The starting design is a 94-residue minibinder that rests mainly through helices 1 and 4 on its target, a Suppressor of fused-like domain-containing protein from Acetobacteraceae. Every structure and outcome here is a computational prediction, and none comes from an experiment.

Target: MTKFLKSNLPFFLEKEFGEIRRSMKNSVNNKVQIVDYTKHDIQFISTLGLSNLTIFNKKKSEWFMEFDGELASENAASMMDYYVSMLIEKHIPFPKRGNFILFPDQEDHIWPNDNTCGIYFTLPAYRSEKFEINMEKIGILAIWIVPITNSDKDIIENNGWEYLEDYWDDNNTDLHNPFRK

Starting design: MSLVSQLLTFRNFSGTGDFDADELEELVEDGLDAERLAEMLRDALGDDDDVVEFFRIYAYKKDLDDDEIEEIAETVADVLGLDEDEVLEVLRSV

Predicted structure:
Amino acid sequence: MTKFLKSNLPFFLEKEFGEIRRSMKNSVNNKVQIVDYTKHDIQFISTLGLSNLTIFNKKKSEWFMEFDGELASENAASMMDYYVSMLIEKHIPFPKRGNFILFPDQEDHIWPNDNTCGIYFTLPAYRSEKFEINMEKIGILAIWIVPITNSDKDIIENNGWEYLEDYWDDNNTDLHNPFRK
Amino acid sequence: MSLVSQLLTFRNFSGTGDFDADELEELVEDGLDAERLAEMLRDALGDDDDVVEFFRIYAYKKDLDDDEIEEIAETVADVLGLDEDEVLEVLRSV
């Protein structure tokens, strides 16, 4: 029996997000990929292999984004690559639910919508229970990255992240719309 | 989006080996030549676990039945000099 039976991570991602469509290698570590998936109703983009890195003191994660199918996946993939690179190079800490990072200078072209000011880290809200159980079984934290607006930022700063997530629920905020106001 | 491109992406195989993509596509897309494919992957990847994993992903993507998986396991184990039952256990572990 081999010692190195590989985990079911790619199979769990594909079962939840759809078939892998394309990938790019992360700019600073080519063992990490940024992957998009064949779109059905929702377009998914995720890391694949970020959890294999040993530099996070046993913390293992894969990041993902989910959007209405009008999103240009290249923008989201480039943004994810940038922040994953910052994580790998230790320019940002391992994210916790409720953390957010503002875009450097809003005149940068990281995101094509002026209302979006940064990214927010949280746990999956719309993924199947089976997906969350499967990821937990392999010890990998699935981190949902949500583009946030200036209004969202103000809410976090004034009321905290728990309040923001309650606000989104109470108002049926369309978190799949990357251009939401 | 070809089957081969998906197989290479699952475990970042293109980042770990030197592949002739056209030859790989022939061995997979026009009907599986498991013996020739296992030999090519062994030479390109240099790690038996990676070669077996490639076939595990292939079996998953093609939704192979038990008989097809057993035949692949026998062929791959023979090429790699591995225990057939161990290879079979891995191919079924999706």

Binder helix 1 lies against target P10, I20 and Q33, while helix 4 meets target K6, F11 and E14. Each trial makes swaps in the incumbent, the best binder so far, and is judged against it.

Trial 1 swaps D to R at position 49, E to F at 53 and R to L at 56, and predicted binding is weaker. These helix 4 residues touched target F4, K6 and F11, and binder R56 also supplied hydrogen bonds that leucine's side chain cannot make. The variant cannot be placed reliably, so its contacts are unknown.

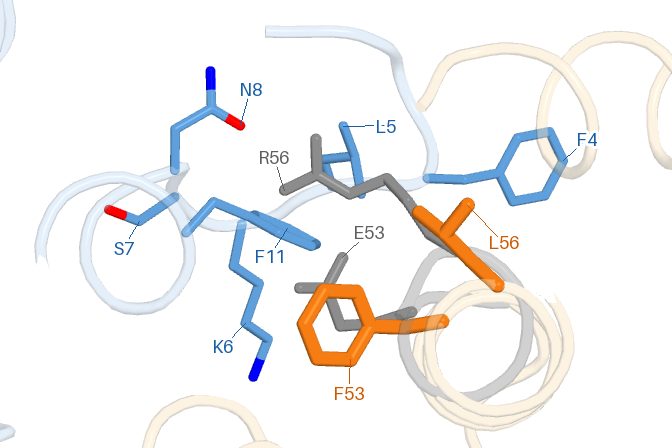
R to L at 56 and E to F at 53 near target K6, N8 and F11, with old side chains gray, new ones orange and target residues blue. Throughout, dashed lines are the polar contacts of just the one model drawn; the text counts only contacts that most of the models share.

Trial 2, K to N at position 61 in helix 4, is predicted to destabilize the complex greatly. The lysine formed salt bridges with target E14 and E19. Neutral asparagine cannot pair those charges, which probably explains why no dependable binding mode emerges.

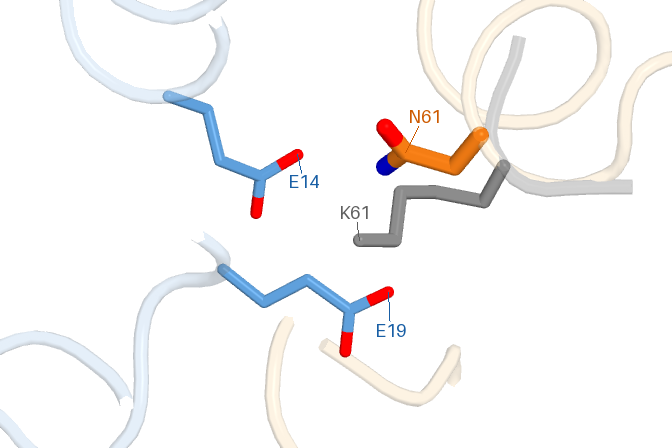
K to N at 61, overlaid on the incumbent's pose, beside target E14 and E19.

Trial 3 swaps T to V at position 9 in helix 1, and the modelled interface improves. Valine keeps the packing on target I20 and the backbone hydrogen bond to target Q33, and also reaches target S23. A methyl in place of a hydroxyl plausibly suits this partly nonpolar spot. The swap is kept.

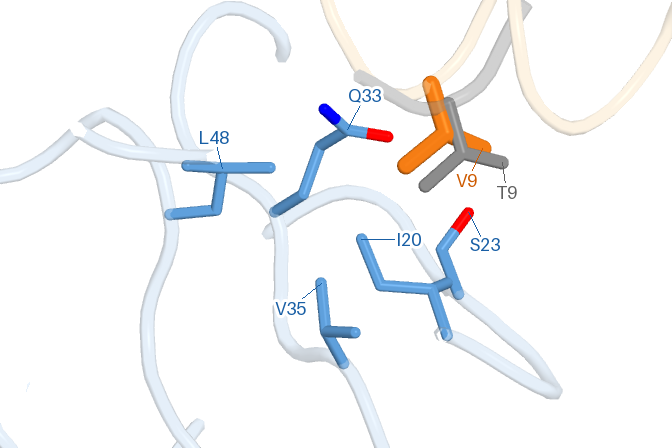
T to V at 9, with target I20, S23 and Q33.

Trial 4 combines R to A at position 11, S to L at 14 and G to D at 17. Predicted binding is much stronger. In helix 1, alanine removes a positive charge near target K6, and leucine packs against that lysine, whereas serine bonded to target K25. In the loop, aspartate adds a salt bridge to target K25 and a hydrogen bond to target N30. Better charge matching is a likely contributor, but the pose also shifts and no swap can be credited alone. All three carry forward.

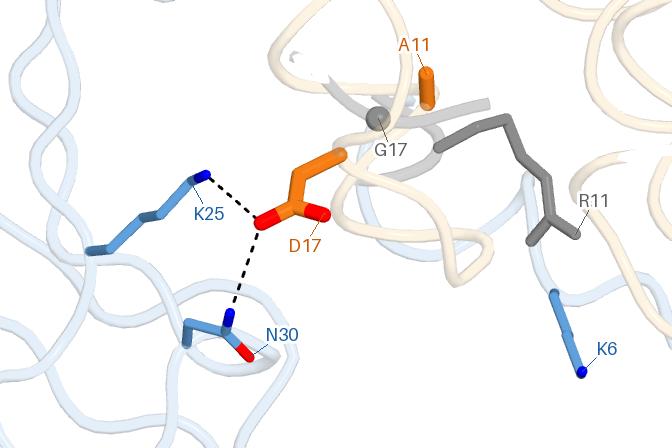
G to D at 17 and R to A at 11, with target K6, K25 and N30.

Trial 5, Q to H at position 6 with D to Q at 17, is predicted to be neutral. Histidine preserves helix 1's hydrogen bond to the target I20 backbone. Glutamine still bonds to target N30 but gives up the salt bridge, which therefore seems dispensable here. The incumbent stays.

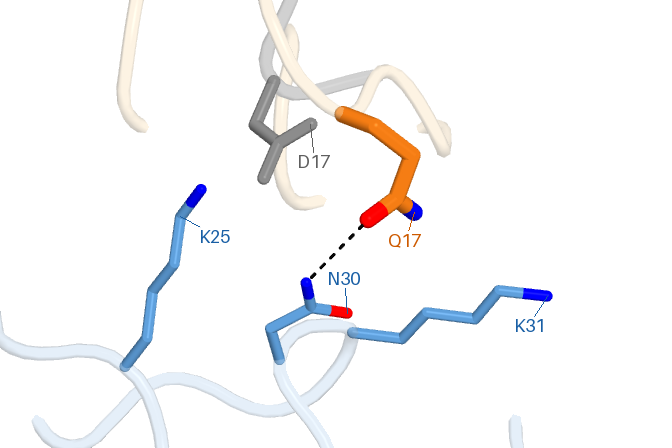
D to Q at 17, with target K25, N30 and K31.

Trial 6 swaps F to T at position 13 and R to L at 56, and the modelled interface deteriorates sharply. Binder F13, in helix 1, nestled among target K6, L9, P10, L48 and G49, while binder R56 bonded to target S7 and N8. Losing the broad ring, the polar arginine tip or both may be why the variant finds no convincing position.

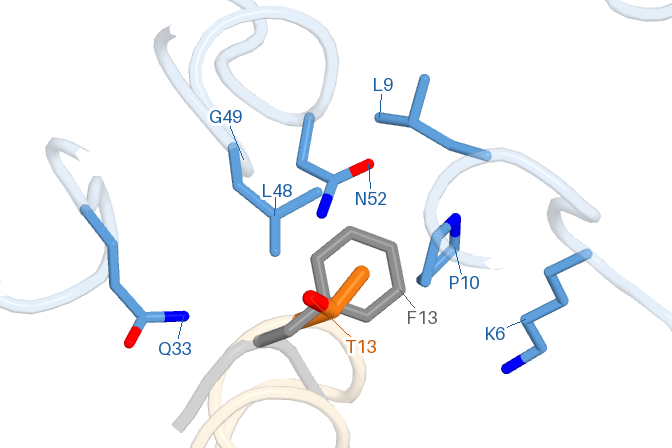
F to T at 13, with target L9, P10 and L48.

In trial 7, N to A at position 12 leaves predicted binding essentially unchanged. This helix 1 asparagine bonded to target Q33 and the target N30 backbone, whereas alanine only grazes Q33. Such bonds may gain little over bonds to water. The swap is not kept.

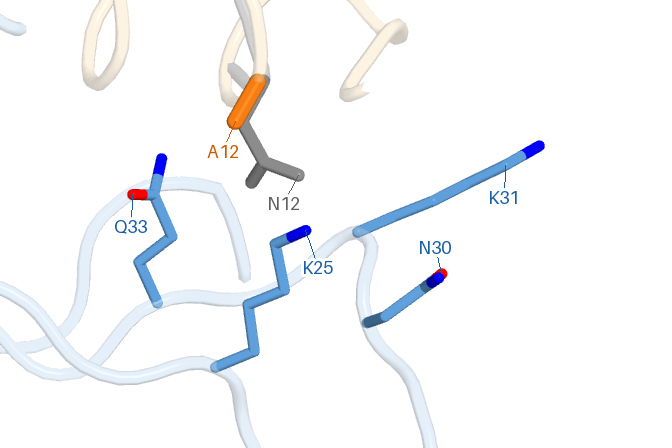
N to A at 12, with target N30 and Q33.

Trial 8 pairs F to I at position 13 with Y to N at 60, and the modelled interface holds roughly level. Isoleucine only brushes the patch the ring covered, while asparagine, in helix 4, still meets target F11. Binder M1 and F10 gain packing that might compensate, though the contacts do not clearly explain this tolerance. The incumbent stands.

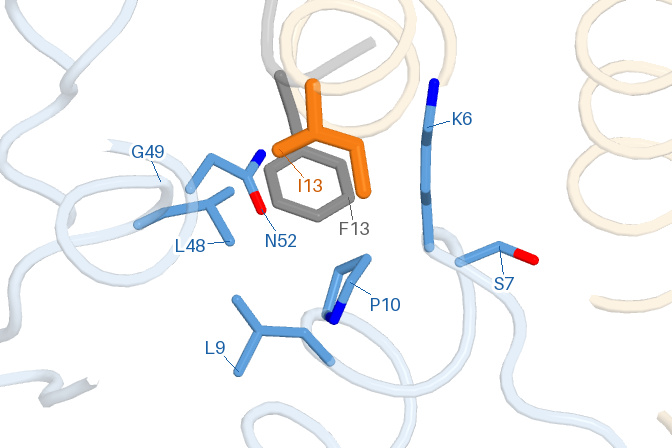
F to I at 13, with target K6, P10 and L48.

Trial 9 swaps F to I at position 13, E to R at 53 and Y to F at 60, a set predicted to be strongly deleterious. No trustworthy pose results. Binder E53 lay against target K6 and bonded to target S7, so arginine there may be repelled by the lysine, although its effect is not isolated.

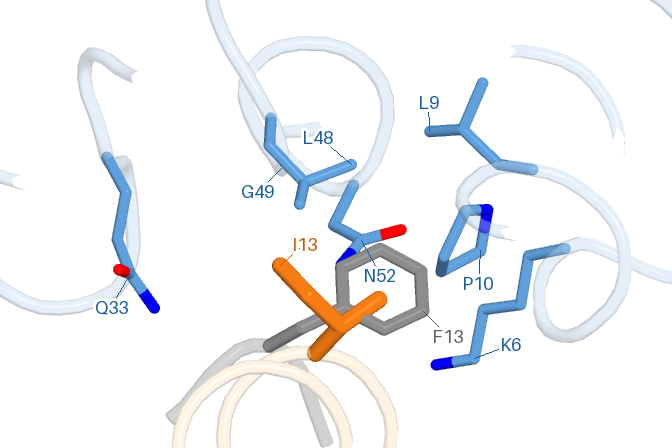
F to I at 13, with target L9, G49 and N52.

With D to K at position 17 and Y to Q at 60, trial 10 has greatly reduced predicted binding. Glutamine retains contact with target F11, but the new lysine hardly reaches target K25, and several helix 1 hydrogen bonds disappear. Since a neutral residue at 17 was tolerated, repulsion between like charges is a reasonable inference.

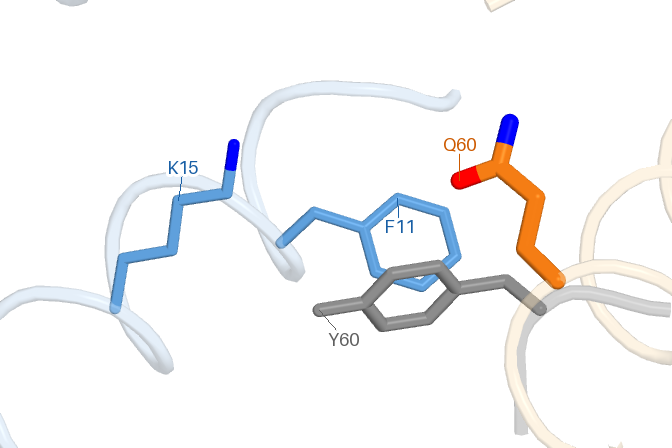
Y to Q at 60, with target F11 and K15.

Trial 11, F to I at position 13 with D to A at 50, is predicted to destabilize the complex severely. Alanine removes helix 4's salt bridge to target K6, and the binder's placement becomes uncertain. Isoleucine was tolerated in trial 8, so suspicion falls on the lost charge or on the combination.

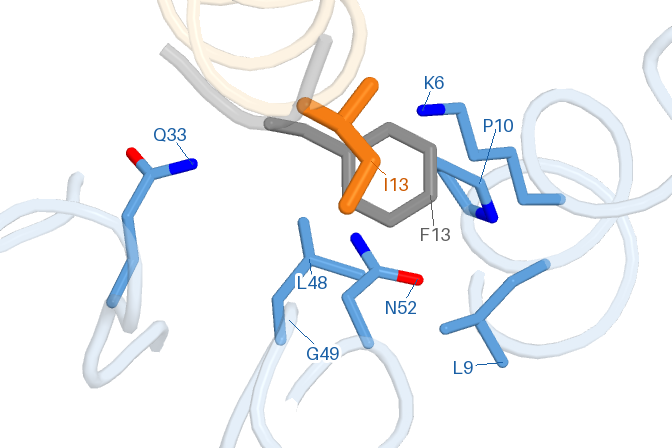
F to I at 13, with target K6, L9 and P10.

Trial 12 swaps F to N at position 10 and L to Y at 14. Predicted binding is far weaker. Binder F10 covered target P10 and I20, nonpolar partners ill suited to asparagine, and tyrosine may be too bulky where leucine met target K6. Without a reliable pose, both explanations remain tentative.

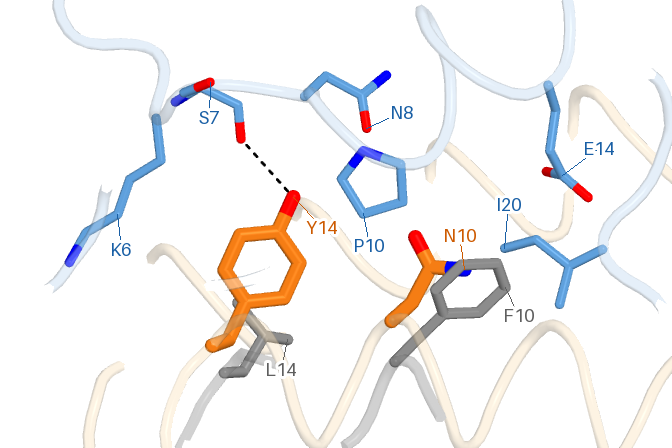
F to N at 10 and L to Y at 14, with target K6, P10 and I20.

Trial 13, S to N at position 93, is predicted to be neutral. The longer side chain turns a glancing contact with target L5 into packing, apparently worth little in this terminal loop. Serine is retained.

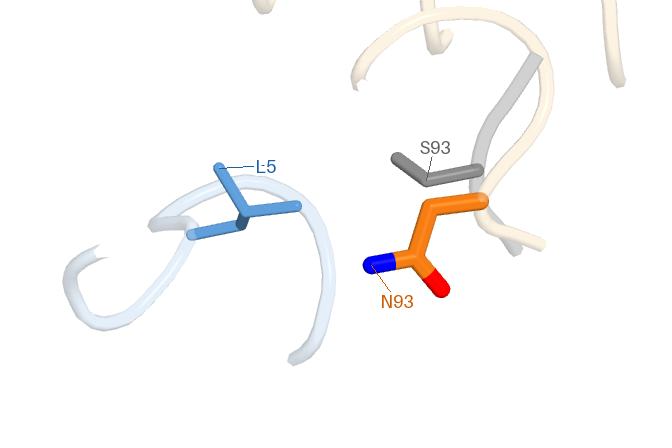
S to N at 93, with target L5.

Trial 14 swaps D to W at position 17, R to W at 56 and V to Y at 94, and the modelled interface deteriorates. Binder W17 reaches target K25 through a backbone hydrogen bond instead of a salt bridge. Binder W56 still covers target L5 and F11 but loses the bonds to target S7 and N8. Position 94 makes no lasting contact either way. Aromatic bulk seems a poor substitute for these polar contacts.

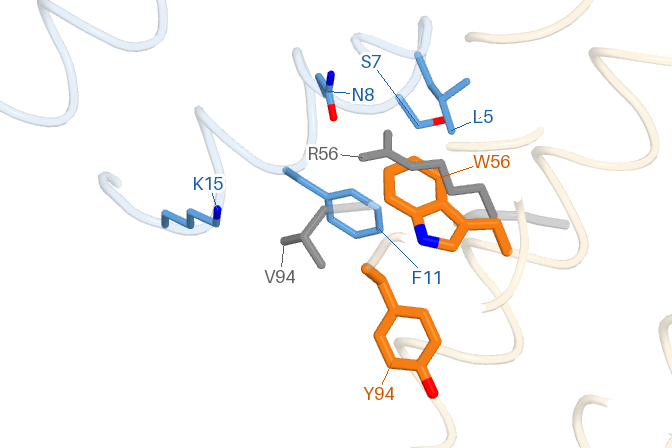
R to W at 56 and V to Y at 94, with target L5, S7, N8 and F11.

Trial 15, Q to M at position 6 with E to D at 53, is predicted to be beneficial. The shorter aspartate keeps the hydrogen bonds to target S7 and the K6 backbone, while its packing moves from target L5 and K6 to S7. Methionine loses the bond to target I20 and finds no stable partner. A snugger fit at 53 is possible, but the contacts do not clearly explain the gain. Both swaps are kept.

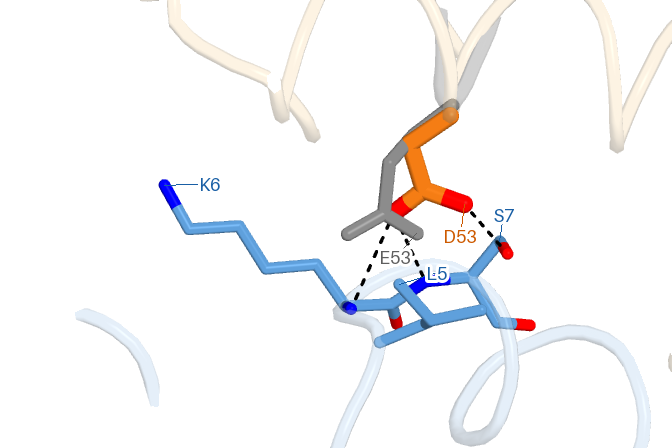
E to D at 53, with target L5, K6 and S7.

The best design overall thus carries M6, V9, A11, L14, D17 and D53, and its predicted binding is much stronger than the starting design's.

Final design: MSLVSMLLVFANFLGTDDFDADELEELVEDGLDAERLAEMLRDALGDDDDVVDFFRIYAYKKDLDDDEIEEIAETVADVLGLDEDEVLEVLRSV

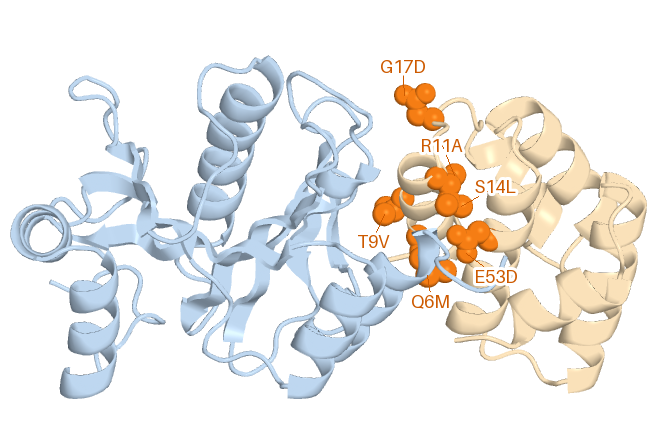
The whole final complex, target pale blue and binder pale orange, with side chains that differ from the start as orange spheres.

For this target, the predictions favor a largely nonpolar helix 1: valine at 9, phenylalanine at 10 against target P10 and I20, phenylalanine at 13 over target L9 and L48, and alanine at 11 together with leucine at 14. Loop position 17 suits an acidic or neutral polar residue near target K25 and N30.

On helix 4, they favor aspartates at 50 and 53 beside target K6 and S7, arginine at 56 for both packing and hydrogen bonding, and lysine at 61 facing target E14. Binder positions 6, 12 and 93 appear permissive. The predictions argue against positive charge near target K6 or K25, removing the charge at binder position 61, and combinations that replace binder R56 or put small polar residues at 10 or 13.